Interviewer: The target is a DUF433 domain-containing protein from Chloroflexota.

Target sequence: MDTIISINLISTNPAVRSGRPCIAGTTIEVSAIVIAKIVHMQTPDEIAVDYHLTLAQVYAALAYYYDHKAEIDEQIAAQNAIADAFKEKRIGSRHSPLFG

Starting minibinder, 67 residues: MSAAEKDALLARAEEIIEEIIDELDEEQKDELENLGEHIRRVRRSKGGRRMRFTRHHQVLLDWVLDQ

A model of the two together, with the target as the first chain:
């Protein structure tokens, strides 16, 4: 009989990134690690350095992705849609006499 | 674009985010807070070439700089 040993490195919290999966104890989303690895072709070692994470945290995010691929792919698509919607938004009261 | 010019552009983006963040709804606010966190990571990294912007963050950065 197998005893399951949990690796507790990925978590969700409704108050953090709208409940999207993050590296536990951080605001770093699994999707950010996935994009760095898969889209930008960065190595796990480079990602760990860049985000100040352990290799265990990086590989946990990648493992979570492959076990929940549809969920994370959908979240990435939703993030892109949210960003695209900003293109039409205007900050009507924005004024910066010193440019910032 | 030189590294110094890129850093100045990112610093300006952070300033604009702080100026406009309270005019956004909660979802939009979360997205710009997330962008701001990534900008700070890029600015702190001397190997800035490694930390790229995702597509959605690049779209948001461009939008911020146009405000």
């Amino acid at each position: 009989m197998d005893t399951i040993i949990s690796i507790n490195l990925i978590s969700t919290n409704p108050a953090v990134r709208s409940g999207r999966p993050c590296i536990a104890g951080t605001t770093i989303e699994v999707s950010a690690i996935v994009i760095a690895k898969i889209v930008h072709m960065q190595t796990p070692d480079e990602i760990a350095v860049d985000y100040h994470l352990t290799l265990a945290q990086v590989y946990a995010a990648l493992a979570y992705y492959y076990d929940h691929k549809a969920e994370i792919d959908e979240q990435i698509a939703a993030q892109n849609a949210i960003a695209d919607a900003f293109k039409e938004k205007r900050i009507g009261s924005r004024h910066s006499p010193l440019f910032g | 674009m030189s590294a110094a010019e890129k850093d100045a552009l990112l610093a300006r983006a952070e300033e604009i985010i702080e100026e406009i963040i309270d005019e956004l709804d909660e979802e939009q606010k979360d997205e710009l807070e997330n962008l701001g966190e990534h900008i700070r990571r890029v600015r702190r990294s001397k190997g800035g070439r490694r930390m790229r912007f995702t597509r959605h963050h690049q779209v948001l950065l461009d939008w911020v700089l146009d405000q």

How does the binder sit?

Designer: All structures and binding effects here are model predictions, so experiments could disagree. The binder's helix 2 turns acidic residues toward target R17 and R20, and the following loop reaches target I35, H40 and Y51. Helix 3 lies along the target helix bearing F86, while helix 1 meets target I91, S93 and R94.

Interviewer: What does D30→T do in the binder's helix 2?

Designer: Computed binding goes down. Aspartate forms salt bridges with target R17 and R20, whereas threonine only brushes target S18. Losing the negative charge is the likely cost.

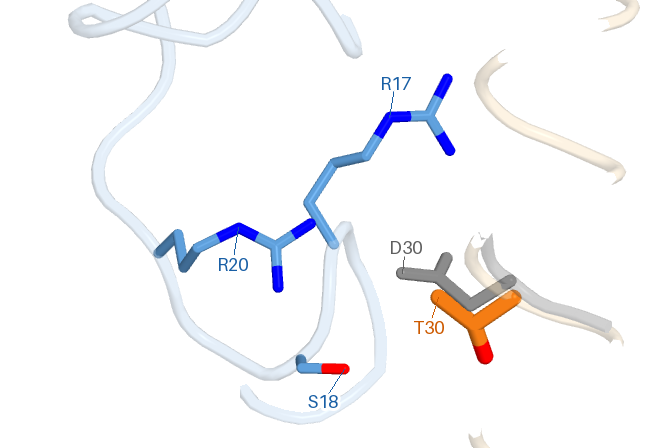
D30→T near target R17, S18 and R20, with the old side chain gray, the new one orange and target residues blue. Throughout, dashed lines are the polar contacts of just the one model drawn; the text counts only contacts that most of the models share.

Interviewer: And N34→M, one turn along?

Designer: It is predicted to be deleterious. Methionine still rests against target R17 but loses asparagine's hydrogen bond to target E29, and binder E31 loses its salt bridge to target R20. A long, greasy side chain may suit this charged patch poorly.

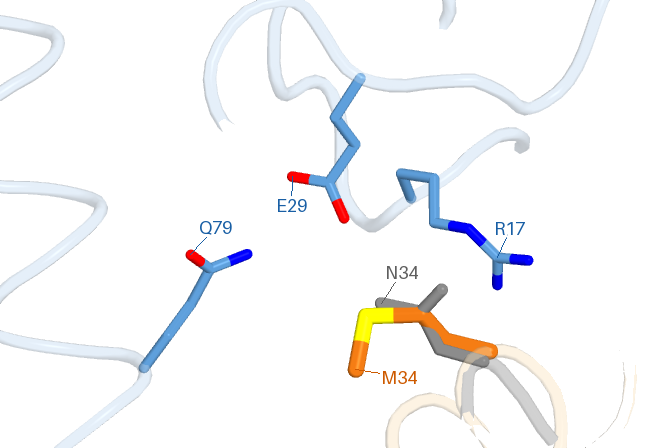
N34→M beside target R17, E29 and Q79.

Interviewer: How about R41→E + M51→A, in helix 2 and the following loop?

Designer: Predicted binding is greatly reduced, and the mutant cannot be placed reliably. Originally, R41 lies against target I28 and Y51, and M51 against target D50 and Y51. Lost packing or a new acid near target D50 could be responsible.

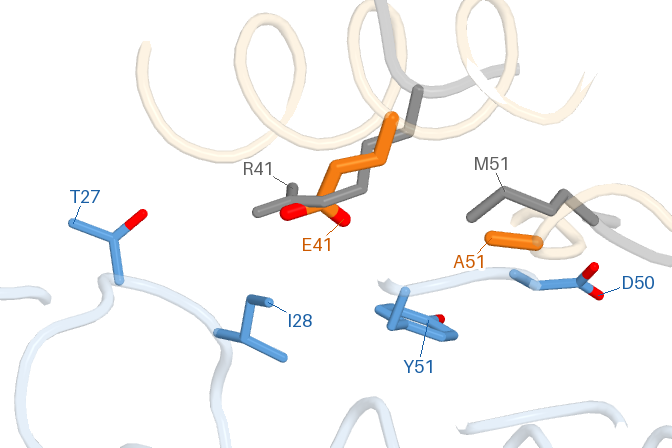
R41→E + M51→A with target T27, I28, D50 and Y51.

Interviewer: What happens with L32→K in helix 2?

Designer: Computed binding goes down sharply, leaving the bound arrangement uncertain. Leucine is one of several binder residues surrounding target F86, and lysine would probably force a charge into that hydrophobic cluster.

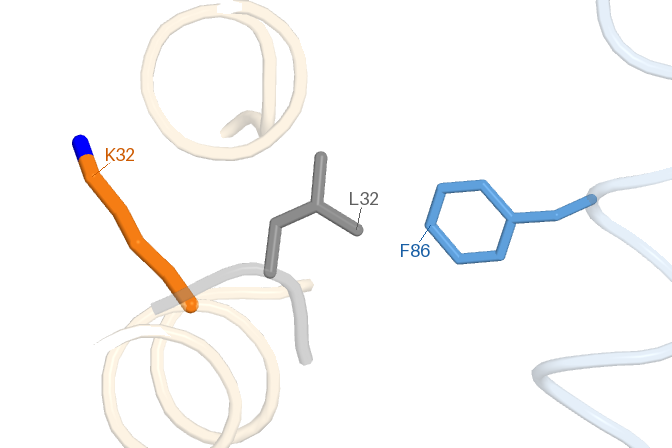
L32→K overlaid on the earlier design's pose, beside target F86.

Interviewer: And E23→I + D30→H, in helices 1 and 2?

Designer: The pair is predicted to be deleterious. Isoleucine trades a hydrogen bond to target S93 for packing against target I91 and L98. Histidine gives up both arginine salt bridges and only skims that loop. Binder I20 and L24 also lose contacts, so the cause may be shared.

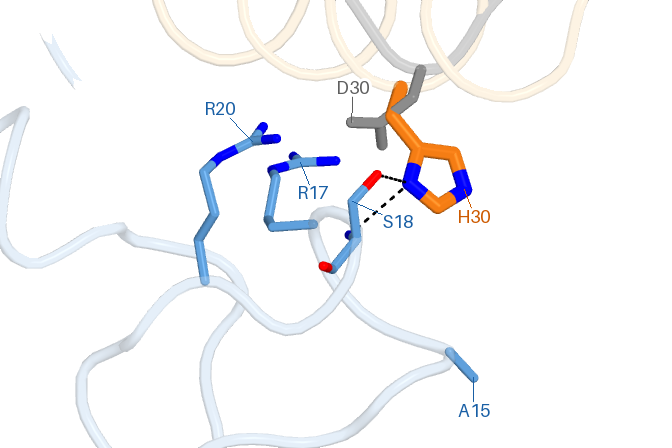
D30→H near target A15, R17, S18 and R20.

Interviewer: What about E19→Q + R41→W, in the same helices?

Designer: Predicted binding is reduced. Tryptophan keeps the contacts with target I28 and Y51 and adds target H52, but glutamine loses the salt bridge to target R94. Either mutation could be at fault; extra contact need not help.

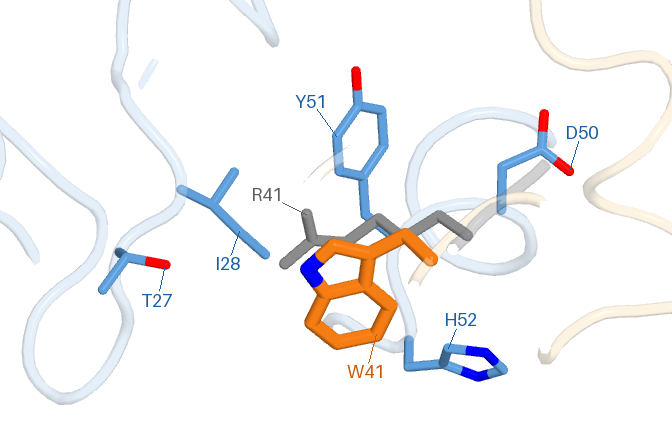
R41→W among target T27, I28, D50, Y51 and H52.

Interviewer: How does W63→E fare in helix 3?

Designer: Computed binding goes down. Tryptophan spreads over target F86, K87, K89 and I91, hydrogen bonding to the backbone of F86 and K89. Glutamate touches target F86, K87 and R90 without those bonds or any salt bridge. Despite the basic surroundings, the broad ring seems more useful than a negative charge.

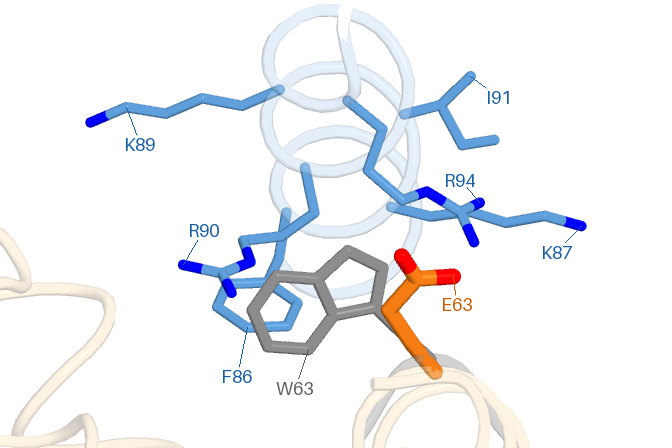
W63→E with target F86, K87, K89, R90, I91 and R94.

Interviewer: And N34→E + R41→M, both in helix 2?

Designer: This mutant is predicted to be deleterious. Methionine preserves the packing on target I28 and Y51. Glutamate gains salt bridges to target R17 and R20, but sits close to the like-charged target E29, formerly a hydrogen bond partner. Binder D30 loses its bridge to R17, suggesting the two acids compete.

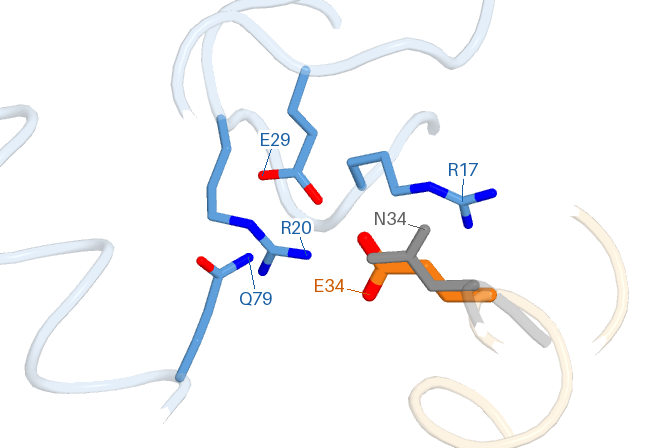
N34→E beside target R17, R20, E29 and Q79.

Interviewer: What comes of E19→N + D30→W?

Designer: Predicted binding is severely reduced, with no dependable placement of the binder. Both mutations remove acids, which pair with target R94 from position 19 and with target R17 and R20 from position 30. Tryptophan's bulk may add to the cost.

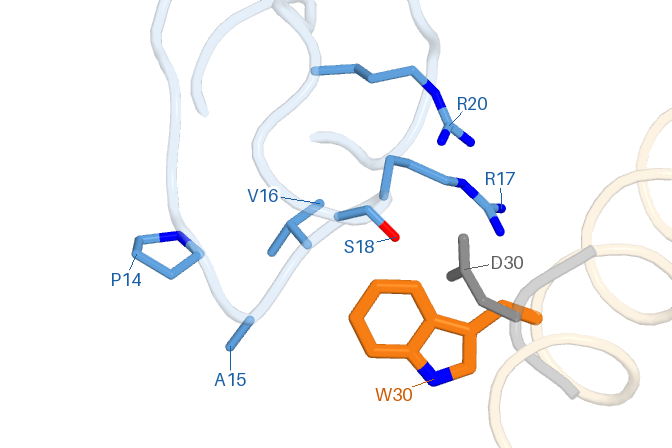
D30→W near target P14, A15, V16, R17, S18 and R20.

Interviewer: How about D30→N + Q67→F, which also changes the binder's C-terminus?

Designer: Computed binding goes down. Phenylalanine settles against target R94, which glutamine only grazes, but binder I20 and L24 lose their packing. Asparagine, shaped like aspartate yet uncharged, swaps two salt bridges for a faint touch on target S18, again suggesting that charge matters.

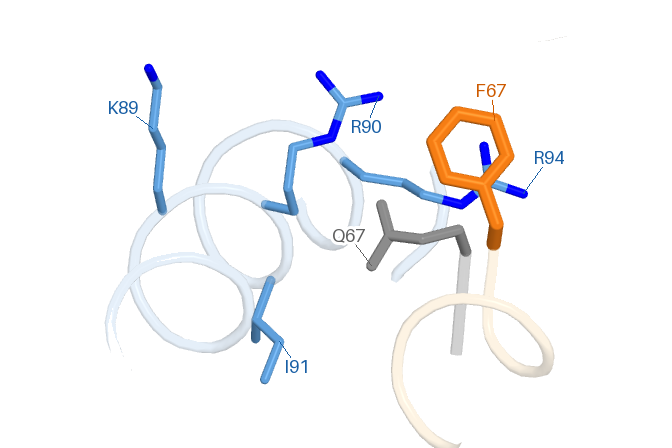
Q67→F alongside target K89, R90, I91 and R94.

Interviewer: And T54→A, in the loop before helix 3?

Designer: Computed binding goes up, and this mutant replaces the starting design as the current lead. Both side chains touch target I35, so the contacts don't explain the gain. Perhaps a small side chain without a hydroxyl fits that nonpolar spot more easily.

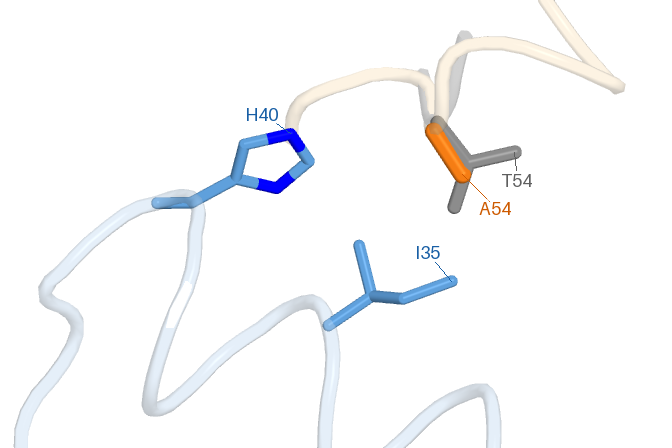
T54→A beside target I35 and H40.

Interviewer: On that background, what does E23→Y + E37→D do?

Designer: Predicted binding is reduced. In helix 2, aspartate keeps glutamate's salt bridge to target R17 and hydrogen bond to target T27. Tyrosine loses the hydrogen bond to target S93 and finds no lasting partner. That is the visible loss, though the shorter acid may also matter.

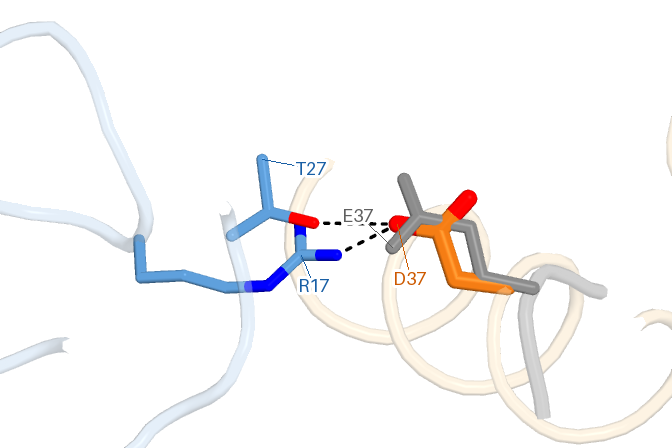
E37→D with target R17 and T27.

Interviewer: What about A54→K?

Designer: It is predicted to be strongly deleterious. Lysine still meets target I35 and adds target A32, so lost contact is no explanation. A long, charged side chain probably fits badly against these nonpolar residues.

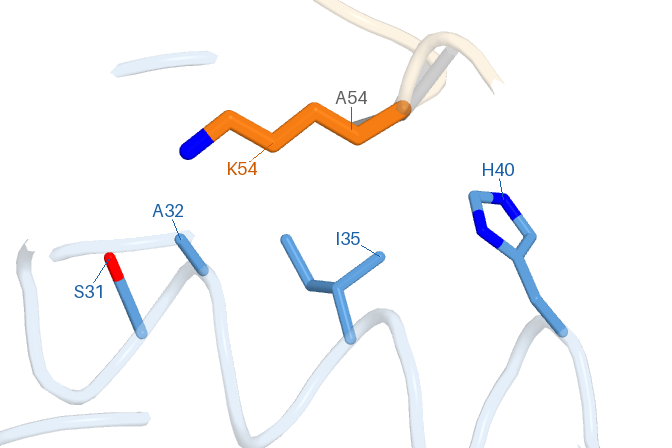
A54→K among target S31, A32, I35 and H40.

Interviewer: And H56→W + V59→H in helix 3?

Designer: Computed binding goes down steeply, and no trustworthy pose emerges. In the current lead, H56 lies against target Q79 and N80, with a backbone hydrogen bond to N80, while V59 meets target A83 and K87. Larger side chains may crowd the two helices apart.

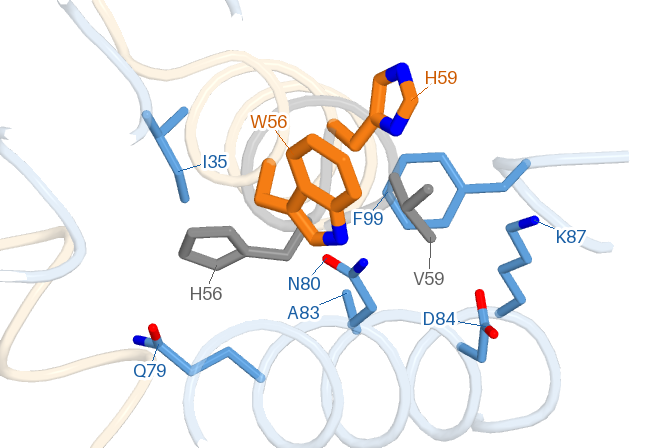
H56→W + V59→H with target residues including Q79, N80, A83 and K87.

Interviewer: How does Q28→E + N34→S fare in helix 2?

Designer: Predicted binding is improved, so both mutations join A54 in the current lead. Glutamate stays against target F86 and adds a salt bridge to target K89. Serine keeps contact with target R17 but loses the hydrogen bond to target E29, while binder D30 gains one to target S18. The new bridge plausibly helps, but neither mutation is tested alone.

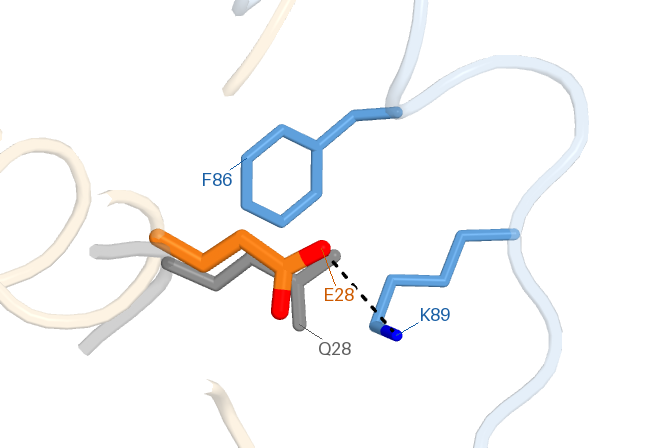
Q28→E beside target F86 and K89.

Interviewer: What happens with D30→G + R52→Y?

Designer: Computed binding goes down. In the binder's loop, tyrosine keeps the contact with target H40 and adds target Q42. Glycine, however, gives up aspartate's hold on target R17, S18 and R20, and may loosen helix 2. Helix 1 also loses contacts with target S93 and R94.

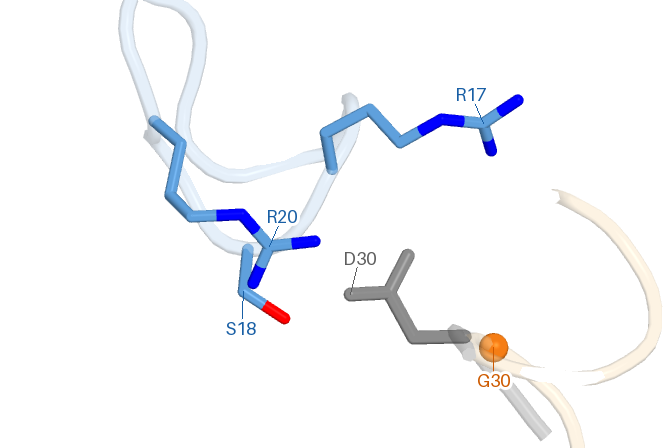
D30→G near target R17, S18 and R20.

Interviewer: And R52→P + D66→E?

Designer: The pair is predicted to be beneficial and enters the current lead. Proline touches target H40 as arginine does, and neither acid at position 66, in helix 3, holds a target contact. Elsewhere, binder E28 gains a salt bridge to target R90, and binder E31 hydrogen bonds to target Q79 while nearing the like-charged target E29. Helix 1 loses contacts. Proline may stiffen the loop and shift the fit, though its effect isn't isolated.

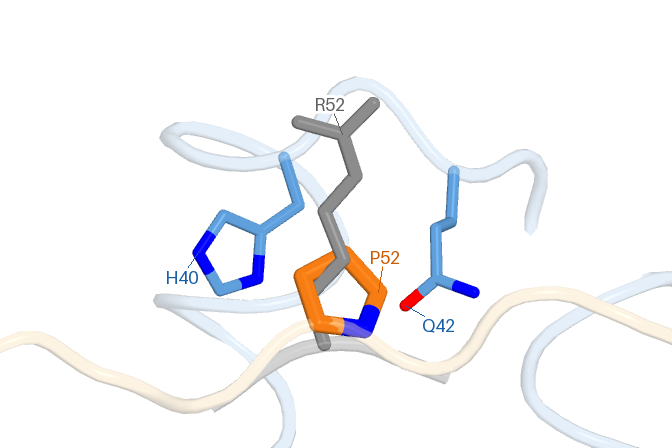
R52→P with target H40 and Q42.

Interviewer: Which design comes out best overall?

Designer: The one carrying Q28→E + N34→S + R52→P + T54→A + D66→E. Its predicted binding is greatly improved over the start, and its interface is modelled with confidence.

Final sequence: MSAAEKDALLARAEEIIEEIIDELDEEEKDELESLGEHIRRVRRSKGGRRMPFARHHQVLLDWVLEQ

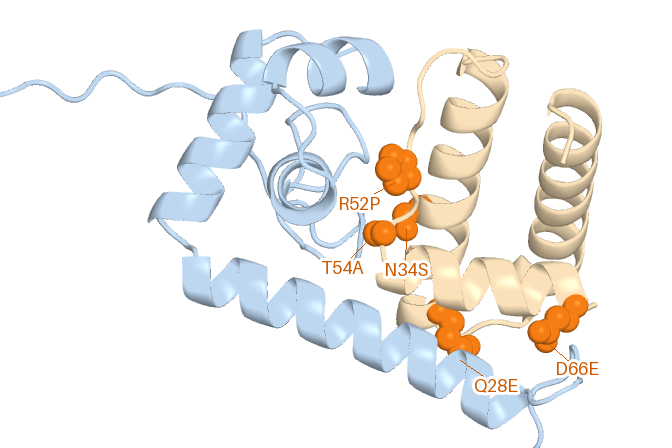
The final complex, with the target pale blue, the binder pale orange and side chains that differ from the start as orange spheres.

Interviewer: So what does this target want from a binder?

Designer: The predictions favor hydrophobic packing flanked by matched charges. Binder L24, L32, L60 and W63 surround target F86, with binder H56 and V59 along the same target helix. Among the binder's acids, E28 pairs with target K89 and R90, E31 with target R20, and E33 and E37 with target R17. Binder R49 meets target E46 and D50, and binder R55 meets target D84.

They also favor keeping binder D30, which ends up against target R17 and hydrogen bonded to target S18; every mutant replacing it fares worse. In the loop, they favor a small alanine against target I35 and accommodate proline beside target H40. They argue against lysine at binder positions 32 and 54, trading W63 for an acid, and enlarging positions 56 and 59 together.